Tuning an antibody against a Nitrospirales nucleotidyltransferase domain

The starting design is an antibody Fv that sits against the N-terminal helix of a nucleotidyltransferase domain-containing protein from Nitrospirales. Its heavy chain (HC) covers the helix and a neighboring strand, while its light chain (LC) meets the N-terminus and a nearby loop. All structures here, and the binding outcomes drawn from them, are computed rather than measured.

Target sequence: MSTVAEDVIAKVTDAIVKTSHPLKIILFGSAARGEAGASSDLDFLIISDCSFNASRSRRRELGNIHRSLSDIKIPIDVLLYSKQEFDEWKDSINHVIARANREGKVVYERS

Starting design: VH: EVQLQQSGPELEKPGASVKISCKASGYTSILYVDNWVKQSNGKSLEWIGNIQIGTGKTSYNQKFKGRATLTVDKSSSTAYMQLKSLTSEDSAVYYCARGLSIFGQLLYWGQGTTLTVSS VL: DIQMTQSPASLSASVGETVTITCRASKNIDKQLAWYQQKQGKSPQLLVYNANKLREGVPSRFSGSGSGTQFSLKINSLQPEDFGSYYCQHTLNLPFTFGGGTKLEIK

Backbone model:
Amino acid sequence: MSTVAEDVIAKVTDAIVKTSHPLKIILFGSAARGEAGASSDLDFLIISDCSFNASRSRRRELGNIHRSLSDIKIPIDVLLYSKQEFDEWKDSINHVIARANREGKVVYERS
Amino acid sequence: EVQLQQSGPELEKPGASVKISCKASGYTSILYVDNWVKQSNGKSLEWIGNIQIGTGKTSYNQKFKGRATLTVDKSSSTAYMQLKSLTSEDSAVYYCARGLSIFGQLLYWGQGTTLTVSS
Amino acid sequence: DIQMTQSPASLSASVGETVTITCRASKNIDKQLAWYQQKQGKSPQLLVYNANKLREGVPSRFSGSGSGTQFSLKINSLQPEDFGSYYCQHTLNLPFTFGGGTKLEIK
């Protein structure tokens, strides 16, 4: 992990917490394995405490998160799921939630 | 861009306590963890413990548990290590070193604080 | 606790030579290993993480290798600024432990 990538991980984590107040954030992919360089994509899975519906849109929440990350120059992939969706898929063989849960690193968890 | 500035050298007698500070400048994050490392005789490195900046959660090397106390003052961006019941074996250089909570490598190091314990 | 055994304890070499420093872990740590350089009178600085990844700005004449319990740091074509002490550290779990260090001196 390069020094630049680790600083970006910290900044992205802080921005997501401030913007969406999640239950948990999981870093996954090459960065979680310690293989990311300065220009590598970063992958985050965000677990929300609320289900998404007409009054709380997944698309609107993702838009807010992407706006909070607009100053970060490297590509950031963000996946947003409810706690219920996470629990449903976390033990699956071929779901991105399950891969993140097995291979990822928890960068934030609400106490 | 993170820089760590430690307090100056300390001279103490056996049985005393010392408190070393480590002030951070630059970006701060809930993900940062400040580690403390002892270097004896200019050679051996020992991990003392760490403190997560956002939560104040501490972990200690069992060798130092009960004698070392790690704290953080978020308003001044300063971490502290207190070491009590000093002996001559505590004479060493002490470093603060900052990393991410999810990784073990130490990205940023302070300049070190020399502690001399002599009768 | 995981014990890190580093060798040699000291090494003399000339500018231009290639040297290798080794580190053994008492249990499998996969690639969870970092290398630090400490120049005389300075604090340690991270050179290598995850066994073989160079910190940004570290010259390519440095290389880390290994996995499991056996690790090496190789320095090709030594330069005057490379002399100093080198330490390995496992990053698997707490407590972190360091190798005993290798002092690299100019011959």

Numbering is sequential along each chain. Binder residues are marked HC or LC, and unmarked residues are the target's.

In CDR-H1, HC Tyr27, Ser29 and the backbone of HC Ile30 hydrogen bond to Asp14, HC Tyr32 bonds to Asp7, and HC Leu31 nestles against Ile9, Ala10 and Val107. CDR-H3 reaches from the acidic Glu6 and Asp7 across to Lys105 and Val107 on the strand. Each mutant builds on the current lead, the best design so far.

HC S101W is expected to be a stronger binder than the start and becomes the current lead. The serine in CDR-H3 has no consistent partner, whereas tryptophan rests on Val107, plausibly helping by covering nonpolar surface. HC Leu31 also gains Thr13, while HC Ile102 lets go of Lys105.

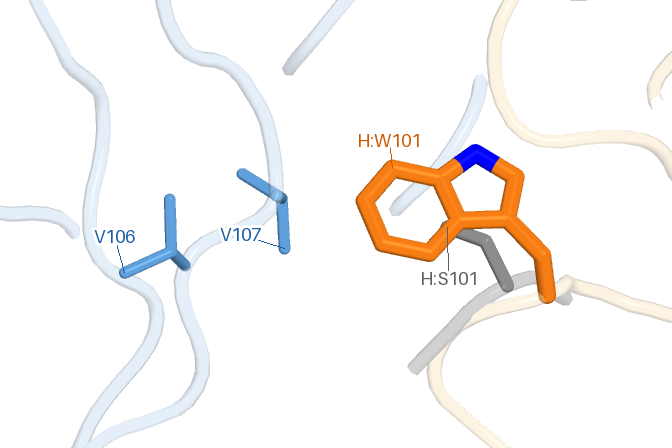
HC S101W beside Val106 and Val107, with the old side chain gray, the new one orange and target residues blue. Only one of the repeated predictions is pictured each time, with dashes for its possible hydrogen bonds; the text counts only contacts that most of the models share.

With HC F103R + LC Y49T + LC N50H, we expect a far weaker binder. In the current lead, HC Phe103 lies against Glu6, Ile9 and Lys105, LC Tyr49 touches Ser2, and LC Asn50 bonds to the Gly34 backbone. The mutant cannot be placed reliably. Arginine may sit poorly beside Ile9 and the positive Lys105, but no single change can be blamed.

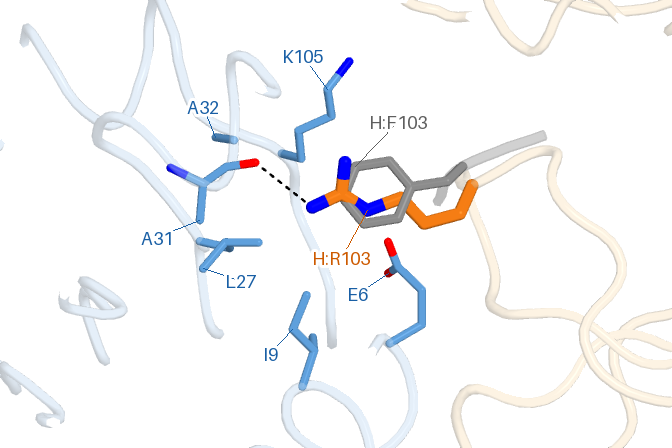
HC F103R among target residues including Glu6, Ile9 and Lys105.

HC Y108R leaves expected binding about the same and is not kept. At the end of CDR-H3, a hydrogen bond to Asp7 becomes a salt bridge. Pairing charges means stripping water from both, which may cancel the benefit.

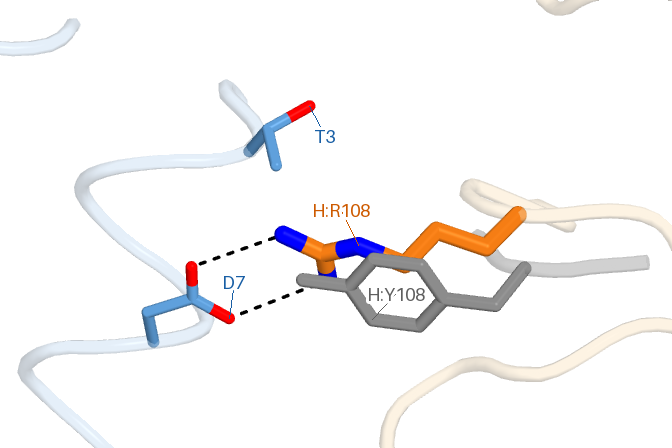
HC Y108R with Thr3 and Asp7.

HC F103V + LC Y49W + LC K53G + LC R55L is expected to be a much weaker binder, and yields no dependable pose. It removes the HC Phe103 ring and the LC Lys53 side chain that leans on Glu35, enlarges the framework residue beside Ser2, and replaces an arginine that only grazes Thr3. Lost packing and crowding are both possible causes.

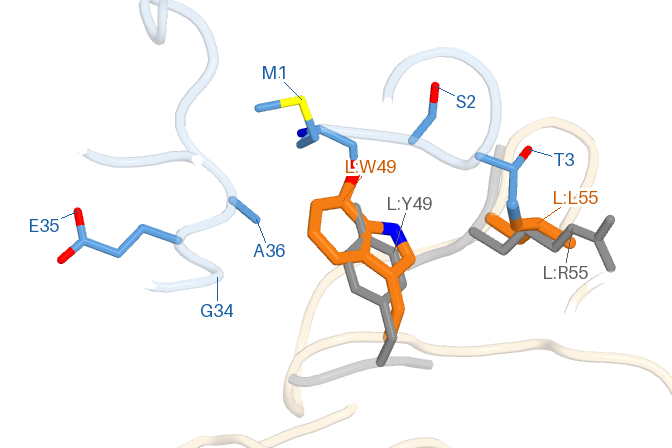
LC Y49W + LC R55L near Met1 to Thr3 and Gly34 to Ala36.

HC Q105R + HC L107Y + HC Y108R gives a predicted stronger binder, and all three changes join the current lead. The arginines turn hydrogen bonds with Glu6 and Asp7, respectively, into salt bridges. Where leucine touches only Glu6, HC Tyr107 lies along Val4, Glu6 and Asp7 and hydrogen bonds to Asp7. A ring with a polar tip, flanked by positive charges, seems suited to this acidic patch. HC Y108R did little alone, suggesting that the gain involves its companions.

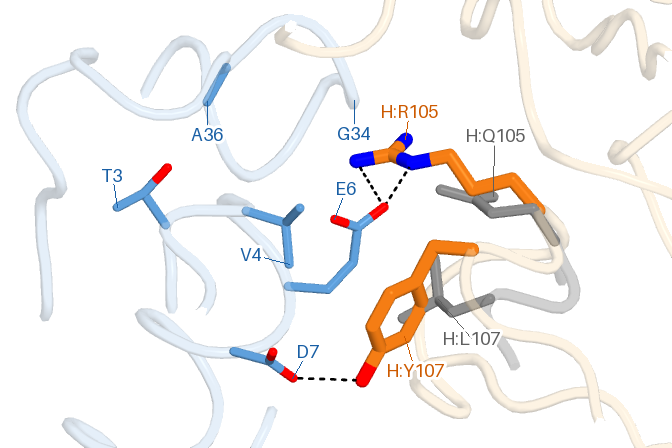
HC L107Y + HC Q105R with target residues including Val4, Glu6 and Asp7.

For HC T28N + HC Q52R + HC I53P, the expectation is a weaker binder, so the current lead stays. HC position 28 only brushes Asp14 before and after, and neither CDR-H2 position engages the target consistently. The contacts do not explain the drop, though proline could distort its loop.

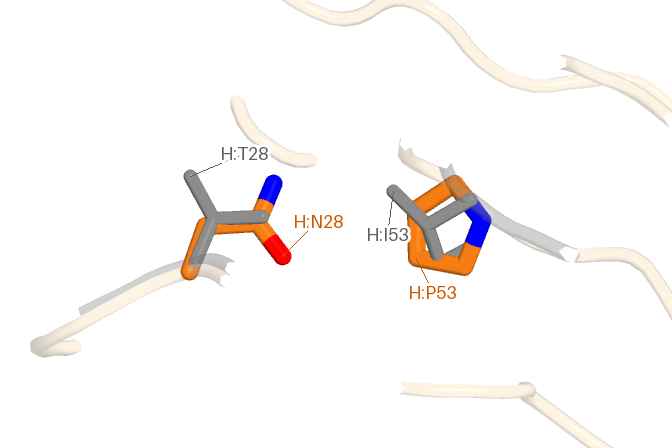
HC T28N + HC I53P, with no target residue close enough to draw.

LC Q32N is expected to bind about as well as the current lead and is set aside. Neither amide at this CDR-L1 position holds a contact with the target.

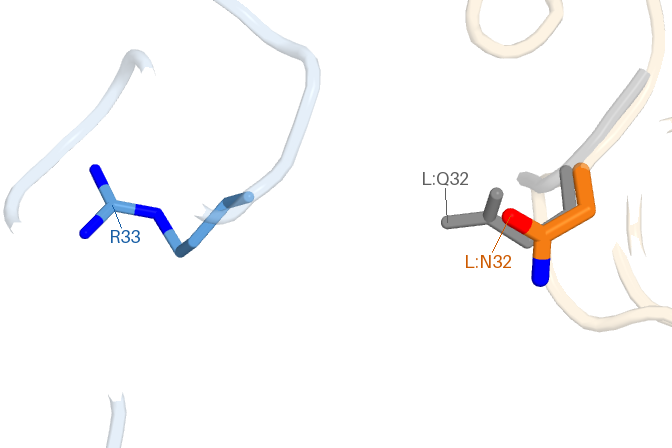
LC Q32N with Arg33.

HC L31F + HC Y32R + HC R105G comes out as a far weaker predicted binder, with no trustworthy placement. The changes disturb the leucine seated between helix and strand, the tyrosine that bonds to Asp7 and touches Ala10, and the salt bridge to Glu6. Phenylalanine may be too bulky for the leucine's seat, but the effects cannot be separated.

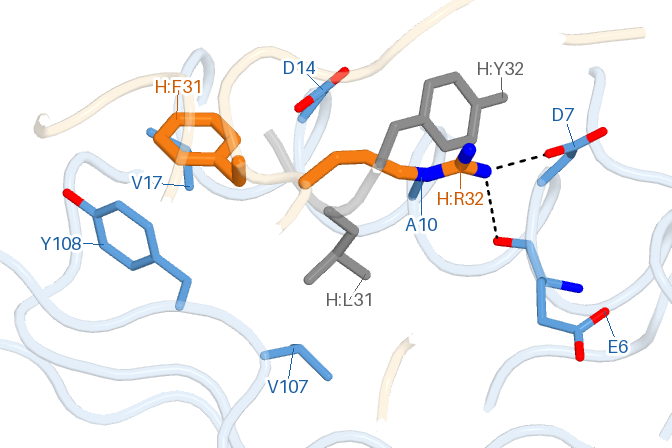
HC L31F + HC Y32R with target residues including Asp7, Ala10 and Val107.

From HC W101V + HC R105Q + HC Y107L + LC Q32L, we expect a much weaker binder. Valine loses the tryptophan's contact with Val107, glutamine offers Glu6 a hydrogen bond in place of a salt bridge, and HC Leu107 gives up Val4 and Asp7. LC position 32 still has no regular partner. Undoing most of the earlier CDR-H3 gains is the likely cause.

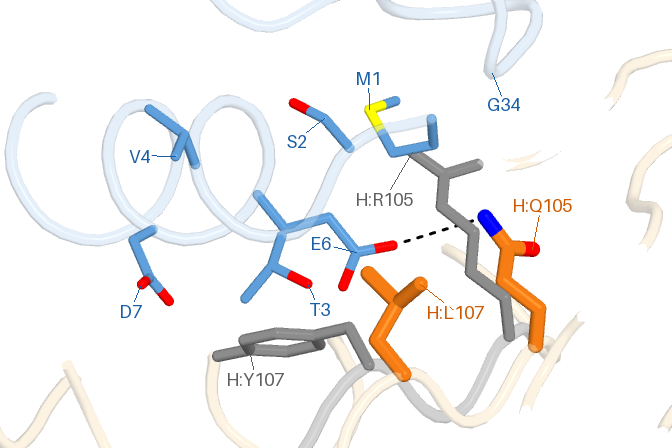
HC Y107L + HC R105Q near target residues including Val4, Glu6 and Asp7.

HC S29I + HC L100I + HC Y107S is expected to be a far weaker binder. HC Ile29 still touches Ala10 but loses the serine's hydrogen bonds to Asp14 and the Ala10 backbone. HC Ser107 bonds to Glu6, without the tyrosine's broad packing or its bond to Asp7. HC Ile100 keeps the leucine's partners, Glu6 and Ile9, making the other two changes likelier culprits.

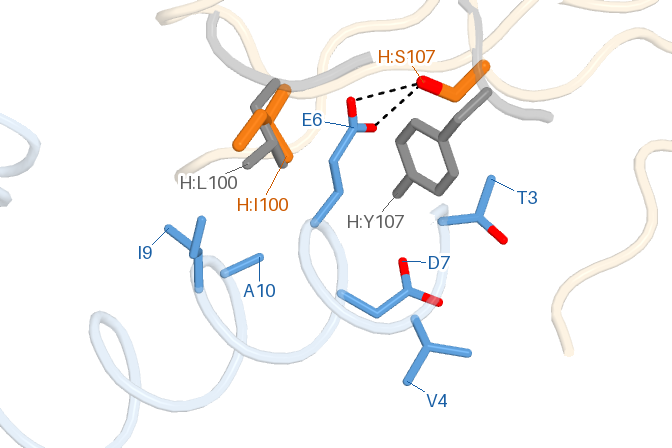
HC L100I + HC Y107S with target residues including Glu6, Asp7 and Ile9.

HC T28N alone makes no appreciable difference to predicted binding and is not kept. Either residue only skims Asp14, and a new salt bridge from LC Arg55 to Glu6 brings no net gain. This points to the CDR-H2 changes in the earlier mutant containing HC T28N.

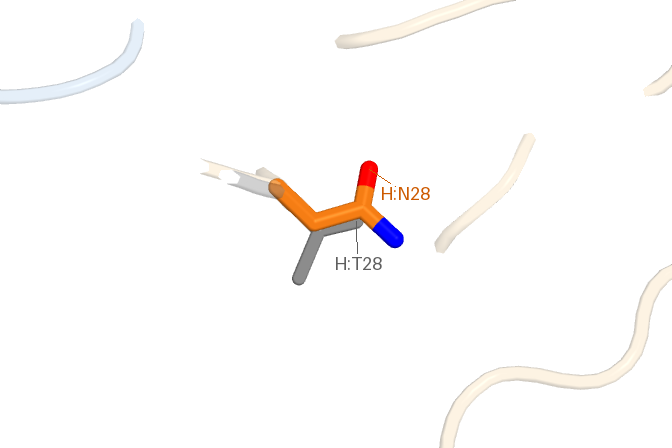
HC T28N, with no target residue near enough to show.

With HC Y32A + HC Y107L + LC Y49V, a much weaker binder is predicted. Alanine abandons Asp7 and Ala10, and leucine touches only Thr3 and Glu6, so Asp7 loses both tyrosine partners. LC Val49 trades Ala36 for Met1, and HC Leu100 slips off Ile9. A loosened hold on the helix plausibly explains the result.

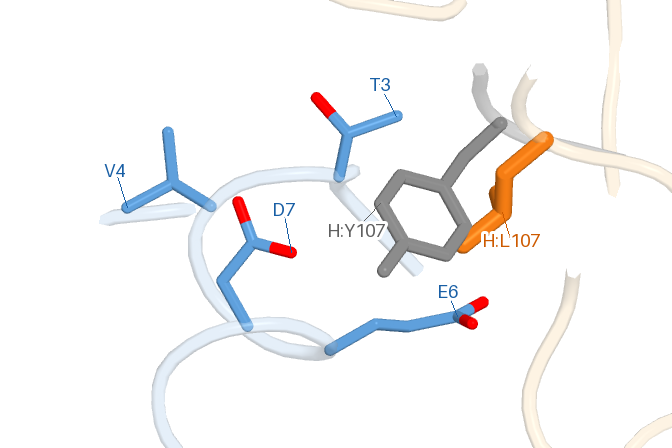
HC Y107L with Thr3, Val4, Glu6 and Asp7.

HC Q52R + HC G54D + LC Q32N + LC Y49V is expected to be a stronger binder, and all four changes enter the current lead. The first three positions have no stable target contact before or after. LC Val49 gives up the tyrosine's packing and backbone hydrogen bond at Ala36 and merely grazes Gly34. Elsewhere, HC Ile30 gains Thr13 and LC Arg55 pairs with Glu6, though that bridge also appeared with HC T28N to no net benefit. The contacts leave this gain largely unexplained.

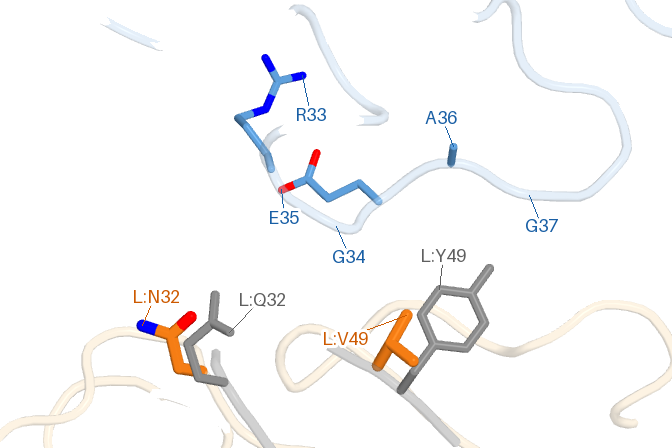
LC Y49V + LC Q32N beside the target stretch from Arg33 to Gly37.

HC Y27L + HC L100Q + HC R105G + HC R108K yields a far weaker predicted binder whose position on the target is uncertain. It removes the tyrosine that meets Lys11 and Asp14, puts a polar group where leucine covers Glu6 and Ile9, and replaces both CDR-H3 arginines that pair with Glu6 and Asp7. Several of these losses may add up.

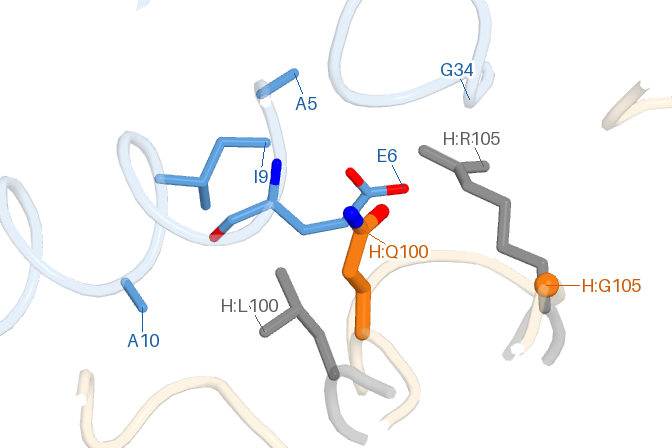
HC L100Q + HC R105G laid onto the earlier design's pose, with target residues including Glu6, Ile9 and Gly34.

HC R105A is expected to be neither a clearly stronger nor a clearly weaker binder, so the arginine stays. Alanine loses the salt bridge to Glu6 and the contacts with Gly34, while HC Phe103 picks up Ala32 and LC Glu56 settles against Ala38. This well-connected arginine appears dispensable here, perhaps because LC Arg55 also pairs with Glu6.

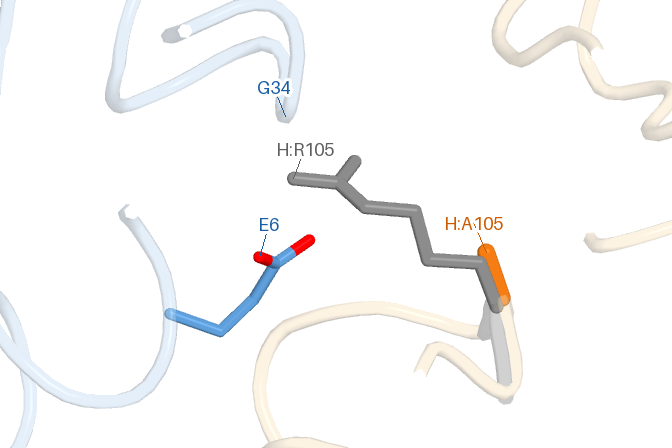
HC R105A with Glu6 and Gly34.

The best design overall carries HC Q52R + G54D + S101W + Q105R + L107Y + Y108R and LC Q32N + Y49V. It has a confidently modelled interface and is expected to be a far stronger binder than the start.

Final design: VH: EVQLQQSGPELEKPGASVKISCKASGYTSILYVDNWVKQSNGKSLEWIGNIRIDTGKTSYNQKFKGRATLTVDKSSSTAYMQLKSLTSEDSAVYYCARGLWIFGRLYRWGQGTTLTVSS VL: DIQMTQSPASLSASVGETVTITCRASKNIDKNLAWYQQKQGKSPQLLVVNANKLREGVPSRFSGSGSGTQFSLKINSLQPEDFGSYYCQHTLNLPFTFGGGTKLEIK

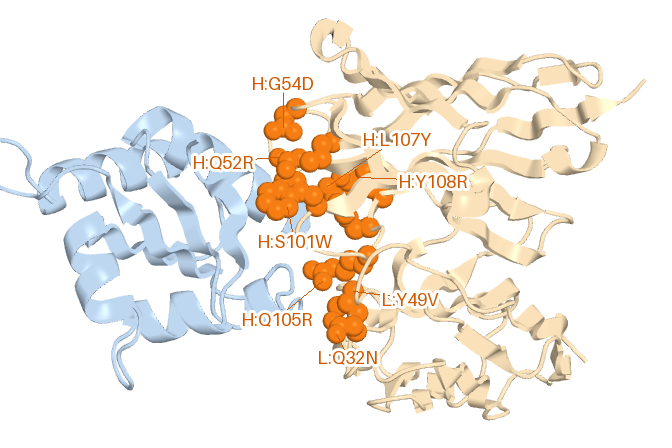
The final complex, with the target pale blue, the binder pale orange and side chains that differ from the start as orange spheres.

The predictions favor a binder that covers the nonpolar surface between helix and strand while hydrogen bonding to the helix's acids. The clearest evidence is for tryptophan at HC 101, against Val107, the only change to help on its own. Tyrosine at HC 107 also looks important, since every mutant that removes it is a far weaker predicted binder, though always alongside other changes. Similarly grouped evidence favors hydroxyl-bearing residues at HC 27, 29 and 32 for Asp14 and Asp7, leucines at HC 31 and 100 over Ile9, and phenylalanine at HC 103 against Lys105.

Arginines at HC 105 and 108 match the acidic patch, but neither shows a clear benefit when changed alone, and LC 49 can be as small as valine in a suitable context. The predictions argue against shrinking the HC aromatics at the interface, putting polar or charged groups on its nonpolar contacts, or giving up the hydrogen bonds to Asp7 and Asp14.